# Tuning a nanobody against ribosomal protein bS6

The target, small ribosomal subunit protein bS6 from Sediminispirochaeta: MRTYELTTIFKMSDEEFSKGKEFVSAELEKAGATIKSQEDKGIREFAYPIKKEKRGRYLYLETELNPAKVIDLERAFLLSDSVLKFLFVKKES

The starting nanobody: QVQLVESGGGSVQPGGSLRLSCVVSGYTSSNRYIGWFRQVPGKGLEWVSGINVSLGSTYYADSVKGRFTISQDNAKNTVYLQMNSLKPEDTAMYYCAADPFMTRDADGFDYWGKGTQVTVSS

Predicted structure:
């Protein structure tokens, strides 16, 4: 088990943000992850529109999970229509 | 700033193979994810494959899975796309692109190469 920082970026609407957040939480649970904290970082403007969105809503998570499961999560998020962008970063301890 | 230079395109018969190269220079925080896209004239960009440079994980569109392999050589700052069992429908201009975040949406990438042409015809 290791701790990761996960930044996820969603469409701005309350509906799309809620749907995307539920998707991310469900996938993390499937992988056996522990969500240690999460913070809604709010809406930020993109340098370029993404799927015709000029802004995205950022959710920052600290999560503990088995490193072997990260690849499966990345694949699921990458192929999702609910997540615009994301990144896992190892948290050094 | 990040710069990307593609090479390795060319003409090949159906069933043939090509290996594309993408030489990446610049800040590593700006190129943590490298994607390959392709474009047929008159159509939009299609995501083909991607690699998380830090973790080494690889991803493929269904249309190329099992035929294409993305890889990296960190010593050469190069990402490769090995294309096997090529089909006429793989004919396109191929681009590599870089971004700090992972996405398959072409609009989400900050940095792009100029492209390399791949032509598959008998």

The site pairs a helical face of the target (Ile71, Glu74, Arg75, Leu78, Leu79) with a neighboring strand (Leu84 to Lys90). The binder's CDR2 meets the helix, CDR1 touches the strand, and CDR3 spans both. Numbering is sequential along each chain, not by an antibody scheme.

Every structure and binding effect here is computed, and none is measured. Each variant mutates the incumbent, the best binder so far, and is compared with it.

## 1. Position 32, CDR1

Q: Is any binding penalty predicted from leucine in place of Arg32?

A: None; the prediction is a bonus, and this variant becomes the incumbent. Arg32 rests on the target's Leu87, whereas leucine finds no steady partner. The binder's Asn31 takes over at Leu87, while its Trp47 and Met102 gain contacts with the target's Leu79 and Leu78, respectively. The benefit may therefore be indirect.

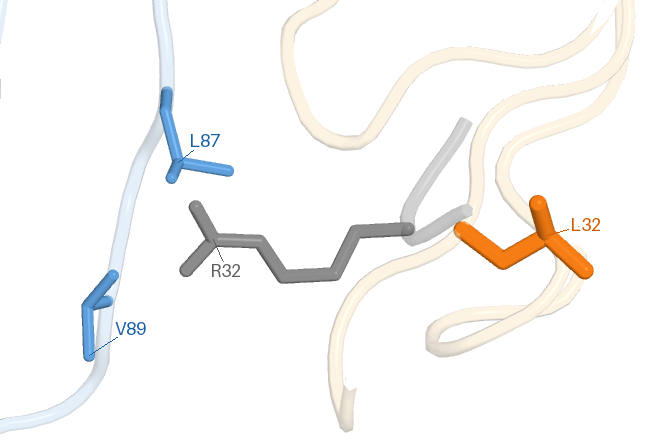
Leucine (orange) in place of Arg32 (gray), with the target's Leu87 and Val89 (blue). In every panel, a dashed line is a polar contact in that particular model; only those that persist from model to model count as bonds in the text.

## 2. Position 104, CDR3

Q: Does isoleucine in place of Arg104 leave predicted binding unchanged?

A: No, it goes down. Arginine lies against the target's Leu78 and Leu79, hydrogen-bonds to their backbones and forms a salt bridge with Asp81. Isoleucine keeps only the Leu78 packing, suggesting that this helix end favors a long side chain with a polar tip.

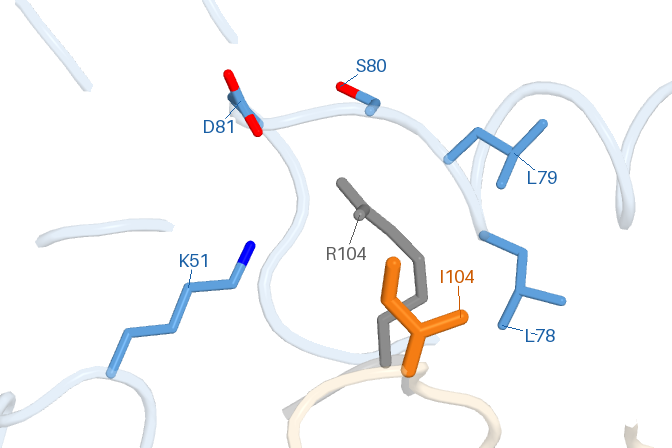
Isoleucine in place of Arg104, with the target's Lys51 and Leu78 through Asp81.

## 3. Position 102, CDR3

Q: Could glutamate in place of Met102 tighten the modelled hold on the target?

A: No, the modelled hold is far looser, and no reliable bound arrangement emerges. Methionine nestles among the target's Glu74, Leu78 and Phe86, pairing backbones with Phe86. Glutamate would probably bury a negative charge beside another.

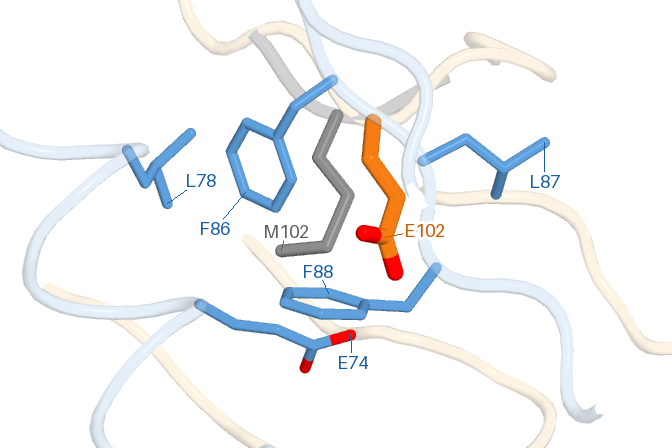
Glutamate in place of Met102, overlaid on the earlier pose, with the target's Glu74, Leu78, Phe86, Leu87 and Phe88.

## 4. Position 59, CDR2

Q: Any predicted penalty from histidine in place of Tyr59?

A: None; it earns a predicted bonus and is carried forward. Like tyrosine, histidine hydrogen-bonds to the target's Glu74 and packs against Glu74, Arg75 and Leu78, but it also meets Ile71. The smaller ring may let the binder settle differently: its Leu55 reaches the target's Lys90, and its Asp62 pairs with Arg75. In exchange, the binder's Lys65 nears that same positive charge, and its Tyr33 and Trp47 lose packing on the helix.

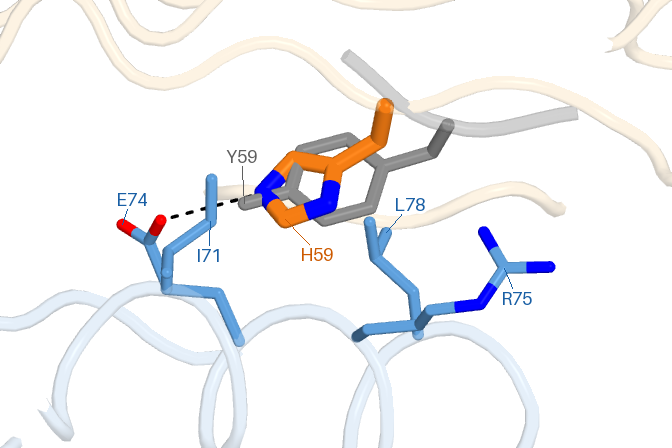
Histidine in place of Tyr59, with the target's Ile71, Glu74, Arg75 and Leu78.

## 5. Position 100, CDR3

Q: Is computed binding the same with glutamate in place of Pro100?

A: No, it goes up, and Glu100 joins the incumbent. Both residues merely graze the target's Leu87, so the contacts do not explain the gain.

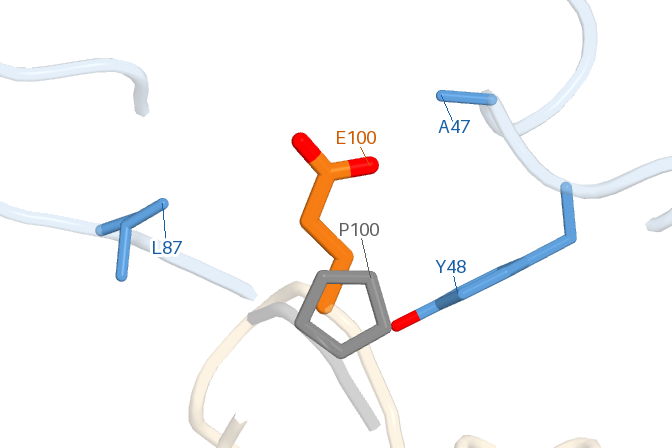
Glutamate in place of Pro100, with the target's Ala47, Tyr48 and Leu87.

## 6. Position 109, CDR3

Q: Might tryptophan in place of Phe109 give a tighter predicted hold?

A: No, a looser one. Phenylalanine only brushes the target's Lys54, and tryptophan makes no lasting contact. The binder's Met102 gains the target's Leu87, while its Arg104 loses the hydrogen bond to Leu79. Perhaps the larger ring disturbs the loop.

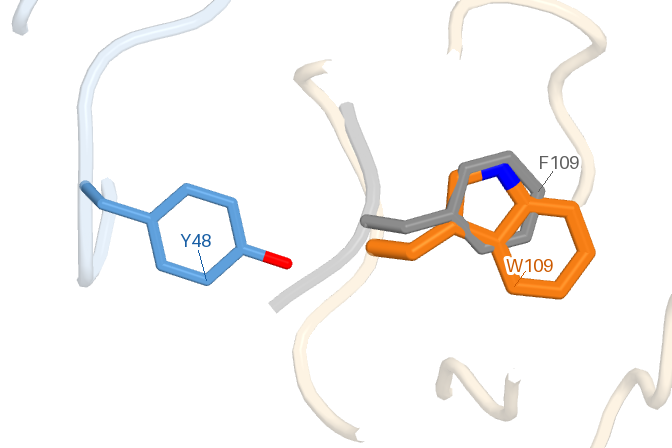
Tryptophan in place of Phe109, with the target's Tyr48.

## 7. Position 33, CDR1

Q: Does phenylalanine in place of Tyr33 carry a predicted penalty?

A: None, and no bonus either, so the incumbent stays. Removing the hydroxyl loses only a faint touch on the target's Leu78.

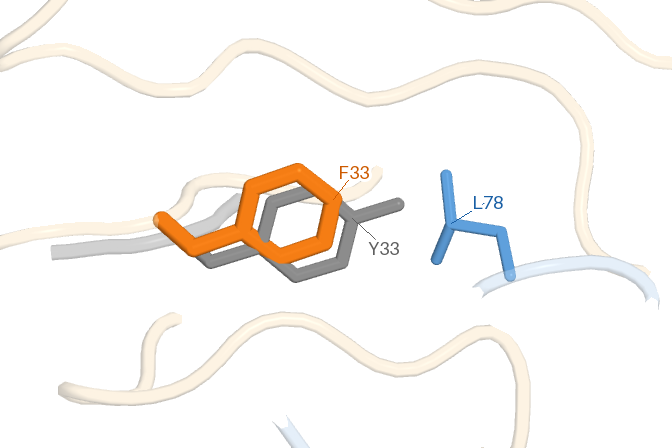
Phenylalanine in place of Tyr33, with the target's Leu78.

## 8. Position 99, CDR3

Q: Does alanine in place of Asp99 leave modelled binding unchanged?

A: No, it falls sharply. Aspartate forms a salt bridge with the target's Lys85, and alanine offers nothing in its stead. That charge pair looks like an anchor.

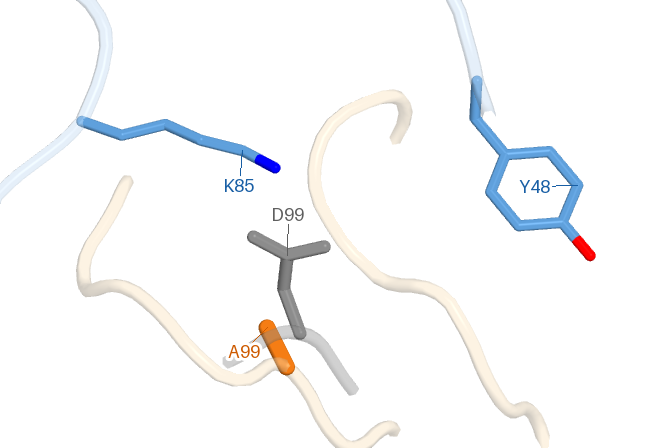
Alanine in place of Asp99, with the target's Tyr48 and Lys85.

## 9. Position 57, CDR2

Q: Could threonine in place of Ser57 tighten the computed hold?

A: No, it stays similar, and serine remains. Both touch the target's Ile71 and hydrogen-bond to Glu74. Threonine adds packing against Glu74 to no clear benefit, so the shared hydroxyl may matter more.

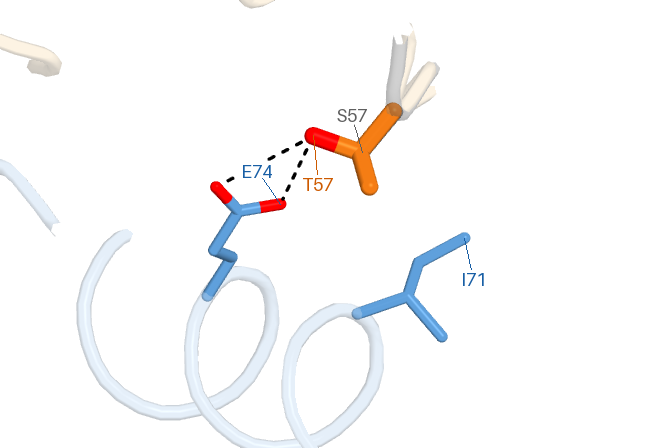
Threonine in place of Ser57, with the target's Ile71 and Glu74.

## 10. Positions 99, 101 and 108, CDR3

Q: Any predicted penalty from asparagine in place of Asp99, with serines in place of Phe101 and Gly108?

A: Yes, a large one, with no trustworthy model of the complex. In the incumbent, Asp99 and the Gly108 backbone both engage the target's Lys85, while Phe101 covers its Thr7, Ile9 and Lys85 through Leu87. Losing both a charge and a large ring plausibly undoes this patch, but the blame cannot be divided.

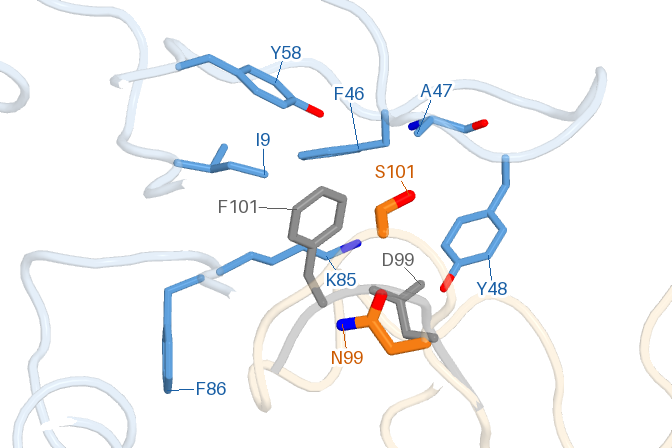
Serine in place of Phe101 and asparagine in place of Asp99, overlaid on the earlier pose, with the target's Ile9, Phe46, Ala47, Tyr48, Tyr58, Lys85 and Phe86.

## 11. Position 59, CDR2

Q: Is predicted binding unchanged by tryptophan in place of His59?

A: No, it drops steeply, and the binder finds no dependable placement. Histidine sits against the target's Ile71, Glu74, Arg75 and Leu78, where a double ring is probably too bulky.

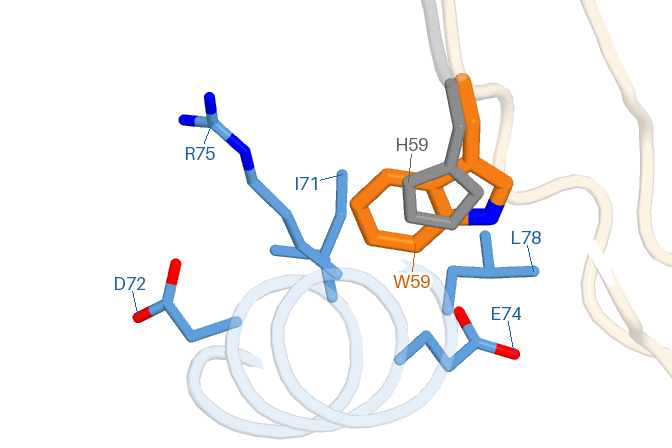
Tryptophan in place of His59, with the target's Ile71, Asp72, Glu74, Arg75 and Leu78.

## 12. Positions 31 to 33, CDR1

Q: Could isoleucine in place of Asn31, arginine in place of Leu32 and phenylalanine in place of Tyr33 tighten the modelled hold?

A: Yes, the modelled hold is tighter, and all three enter the incumbent. Contact with the target's Leu87 passes from position 31 back to Arg32, and neither Ile31 nor Phe33 has a steady partner. The binder's Arg104 loses its hydrogen bond to the target's Leu79. These contacts leave the gain unexplained. Phe33 alone is neutral, and leucine beats arginine in the first variant, so the combination may matter.

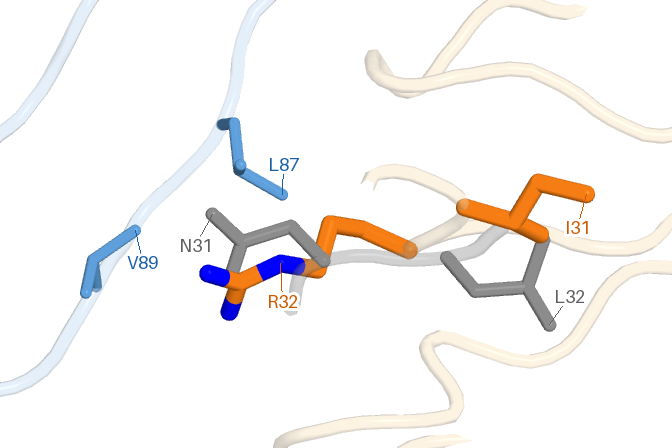
Isoleucine in place of Asn31 and arginine in place of Leu32, the old binder overlaid on the new pose, with the target's Leu87 and Val89.

## 13. Positions 32, 99 and 100, CDR1 and CDR3

Q: Is a penalty predicted from leucine in place of Arg32, alanine in place of Asp99 and aspartate in place of Glu100?

A: Yes, a heavy one. Leu32 keeps the contact with the target's Leu87, and the salt bridge to its Lys85 moves from position 99 to Asp100. Since Ala99 is very costly alone, it is the likeliest cause, and a neighboring charge appears to be no substitute.

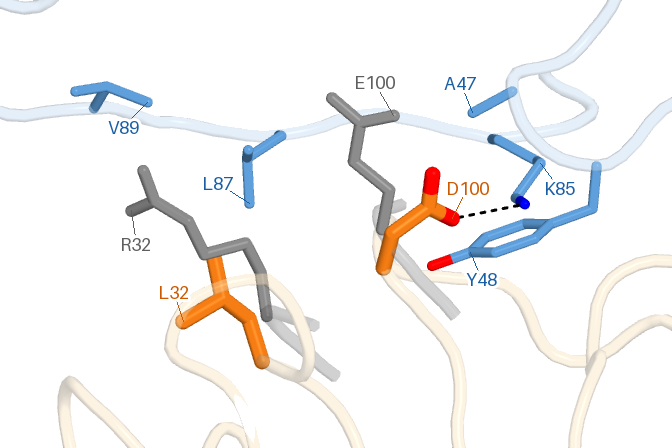
Leucine in place of Arg32 and aspartate in place of Glu100, with the target's Ala47, Tyr48, Lys85, Leu87 and Val89.

## 14. Position 58, CDR2

Q: Does isoleucine in place of the binder's Thr58 leave computed binding unchanged?

A: Yes, essentially, and threonine stays. Either residue only skims the target's Ile71, leaving extra hydrophobic surface little to work with.

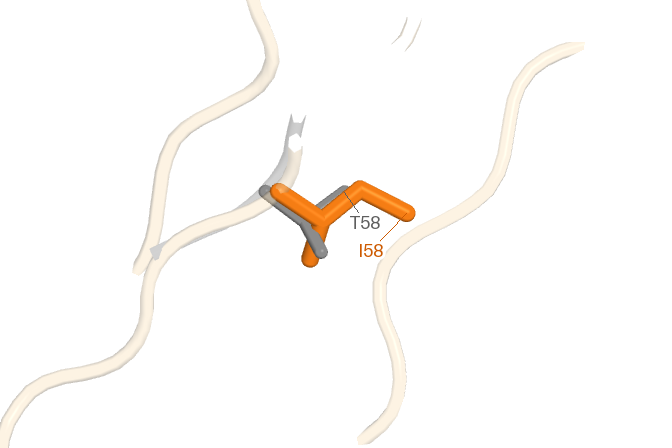
Isoleucine in place of the binder's Thr58, with no target residue near enough to draw.

## 15. Position 32, CDR1

Q: Might glycine in place of Arg32 tighten the predicted hold?

A: No, it stays similar, and arginine is kept. Contact with the target's Leu87 fades, but the binder's Met102 picks it up and its Asn52 hydrogen-bonds to the backbone of the target's Phe88. These gains may offset the missing side chain.

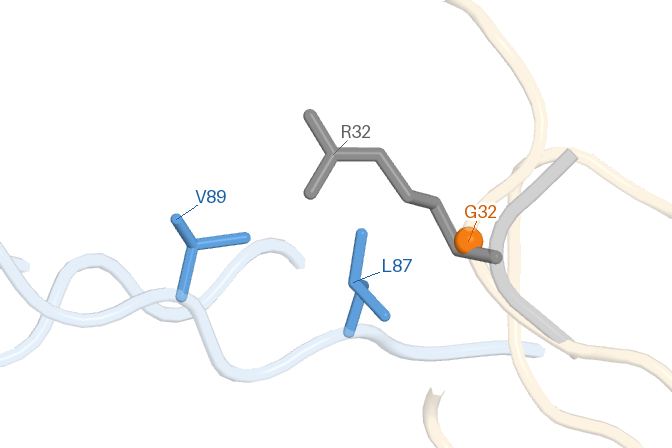
Glycine in place of Arg32, with the target's Leu87 and Val89.

## 16. Position 107, CDR3

Q: Any predicted penalty from asparagine in place of Asp107?

A: None, nor a bonus, so the incumbent stands. Aspartate's backbone hydrogen-bonds to the target's Lys52, whereas asparagine bonds to the backbone of its Pro49. The charge seems dispensable.

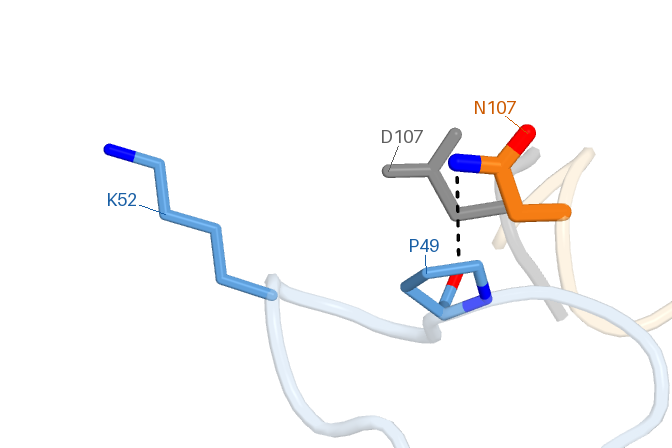
Asparagine in place of Asp107, with the target's Pro49 and Lys52.

## 17. Position 102, CDR3

Q: Is modelled binding the same with isoleucine in place of Met102?

A: No, it goes down. Isoleucine keeps the target's Glu74 and Phe86, backbone pairing included, but trades Leu78 for Leu87. The binder's Trp47 picks up Leu78, while its His59 loses the target's Ile71. Being hydrophobic seems insufficient here; methionine's flexible reach probably fits better.

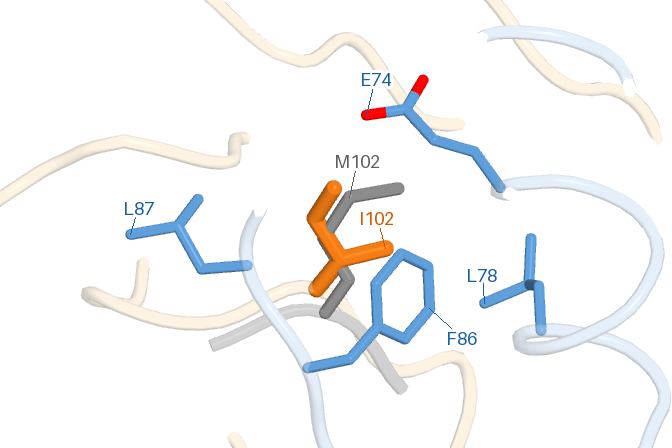
Isoleucine in place of Met102, with the target's Glu74, Leu78, Phe86 and Leu87.

## 18. Position 107, CDR3

Q: Could glutamate in place of Asp107 give a tighter computed hold?

A: No, it stays similar, and aspartate remains. Glutamate exchanges the backbone hydrogen bond for packing and a salt bridge with the target's Lys52. A charge pair at the rim may gain little over contact with water.

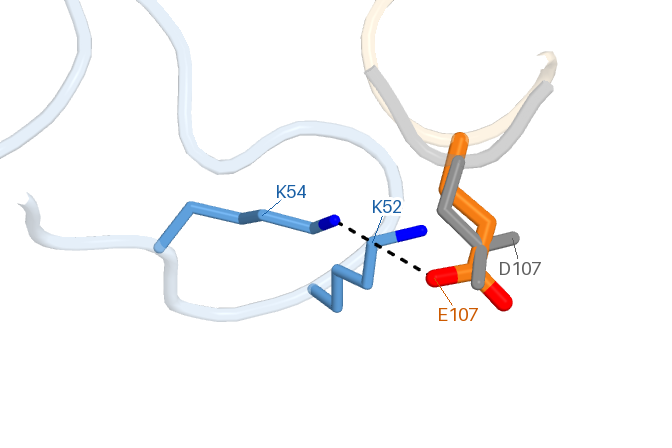
Glutamate in place of Asp107, with the target's Lys52 and Lys54.

## 19. Position 59, CDR2

Q: Is any penalty predicted from tyrosine in place of His59?

A: Yes, a predicted penalty, so histidine stays. Tyrosine keeps the hydrogen bond to the target's Glu74 but misses Ile71, and the binder's Leu55 and Asp62 part from the target's Lys90 and Arg75. Renewed helix contacts from the binder's Phe33, Trp47 and Arg104 do not compensate. This mirrors the fourth variant and again points to the smaller ring.

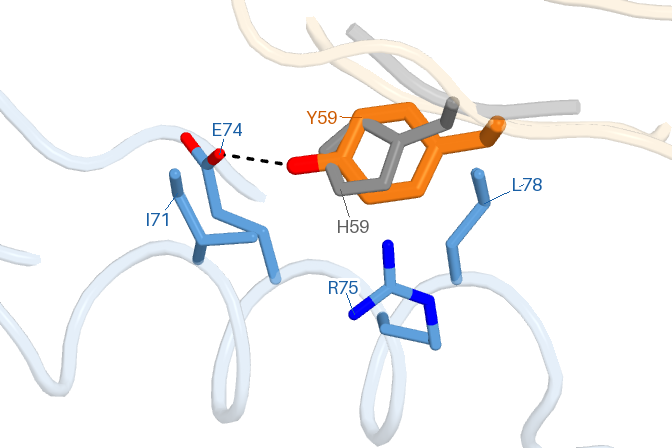
Tyrosine in place of His59, with the target's Ile71, Glu74, Arg75 and Leu78.

## What the target wants

The best design overall comes from variant 12: QVQLVESGGGSVQPGGSLRLSCVVSGYTSSIRFIGWFRQVPGKGLEWVSGINVSLGSTHYADSVKGRFTISQDNAKNTVYLQMNSLKPEDTAMYYCAADEFMTRDADGFDYWGKGTQVTVSS

It carries Ile31, Phe33, His59 and Glu100, with Arg32 restored. Its predicted binding is far better than the starting nanobody's, and its interface is modelled with confidence.

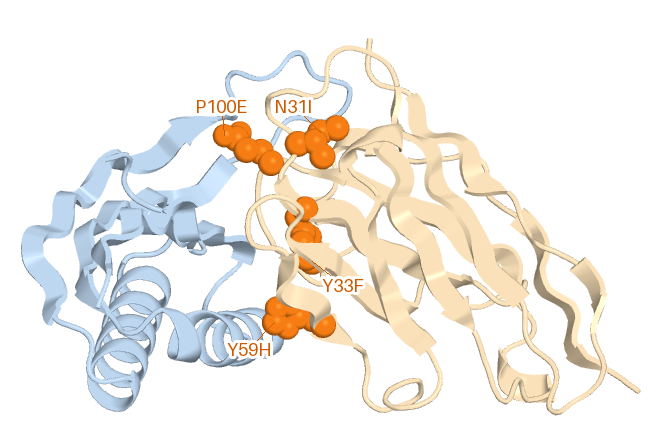
The final complex, with the target pale blue, the binder pale orange and side chains that differ from the start as orange spheres.

Along the target's strand, the predictions favor aspartate at binder position 99 to pair with Lys85, and flexible, hydrophobic methionine at 102 between Leu78 and Phe86. Phe101 packs broadly beside them, though it is never tested alone. Along the target's helix, they favor compact histidine at 59, a small hydroxyl-bearing residue at 57 facing Glu74, and arginine at 104 reaching Leu78 and Leu79.

Glu100 and the combined CDR1 mutations are favored for reasons the contacts leave open, while binder positions 32, 58 and 107 tolerate the single changes tried. The predictions argue against removing or relocating the charge at 99, glutamate or isoleucine at 102, isoleucine at 104, larger rings at 59 and tryptophan at 109.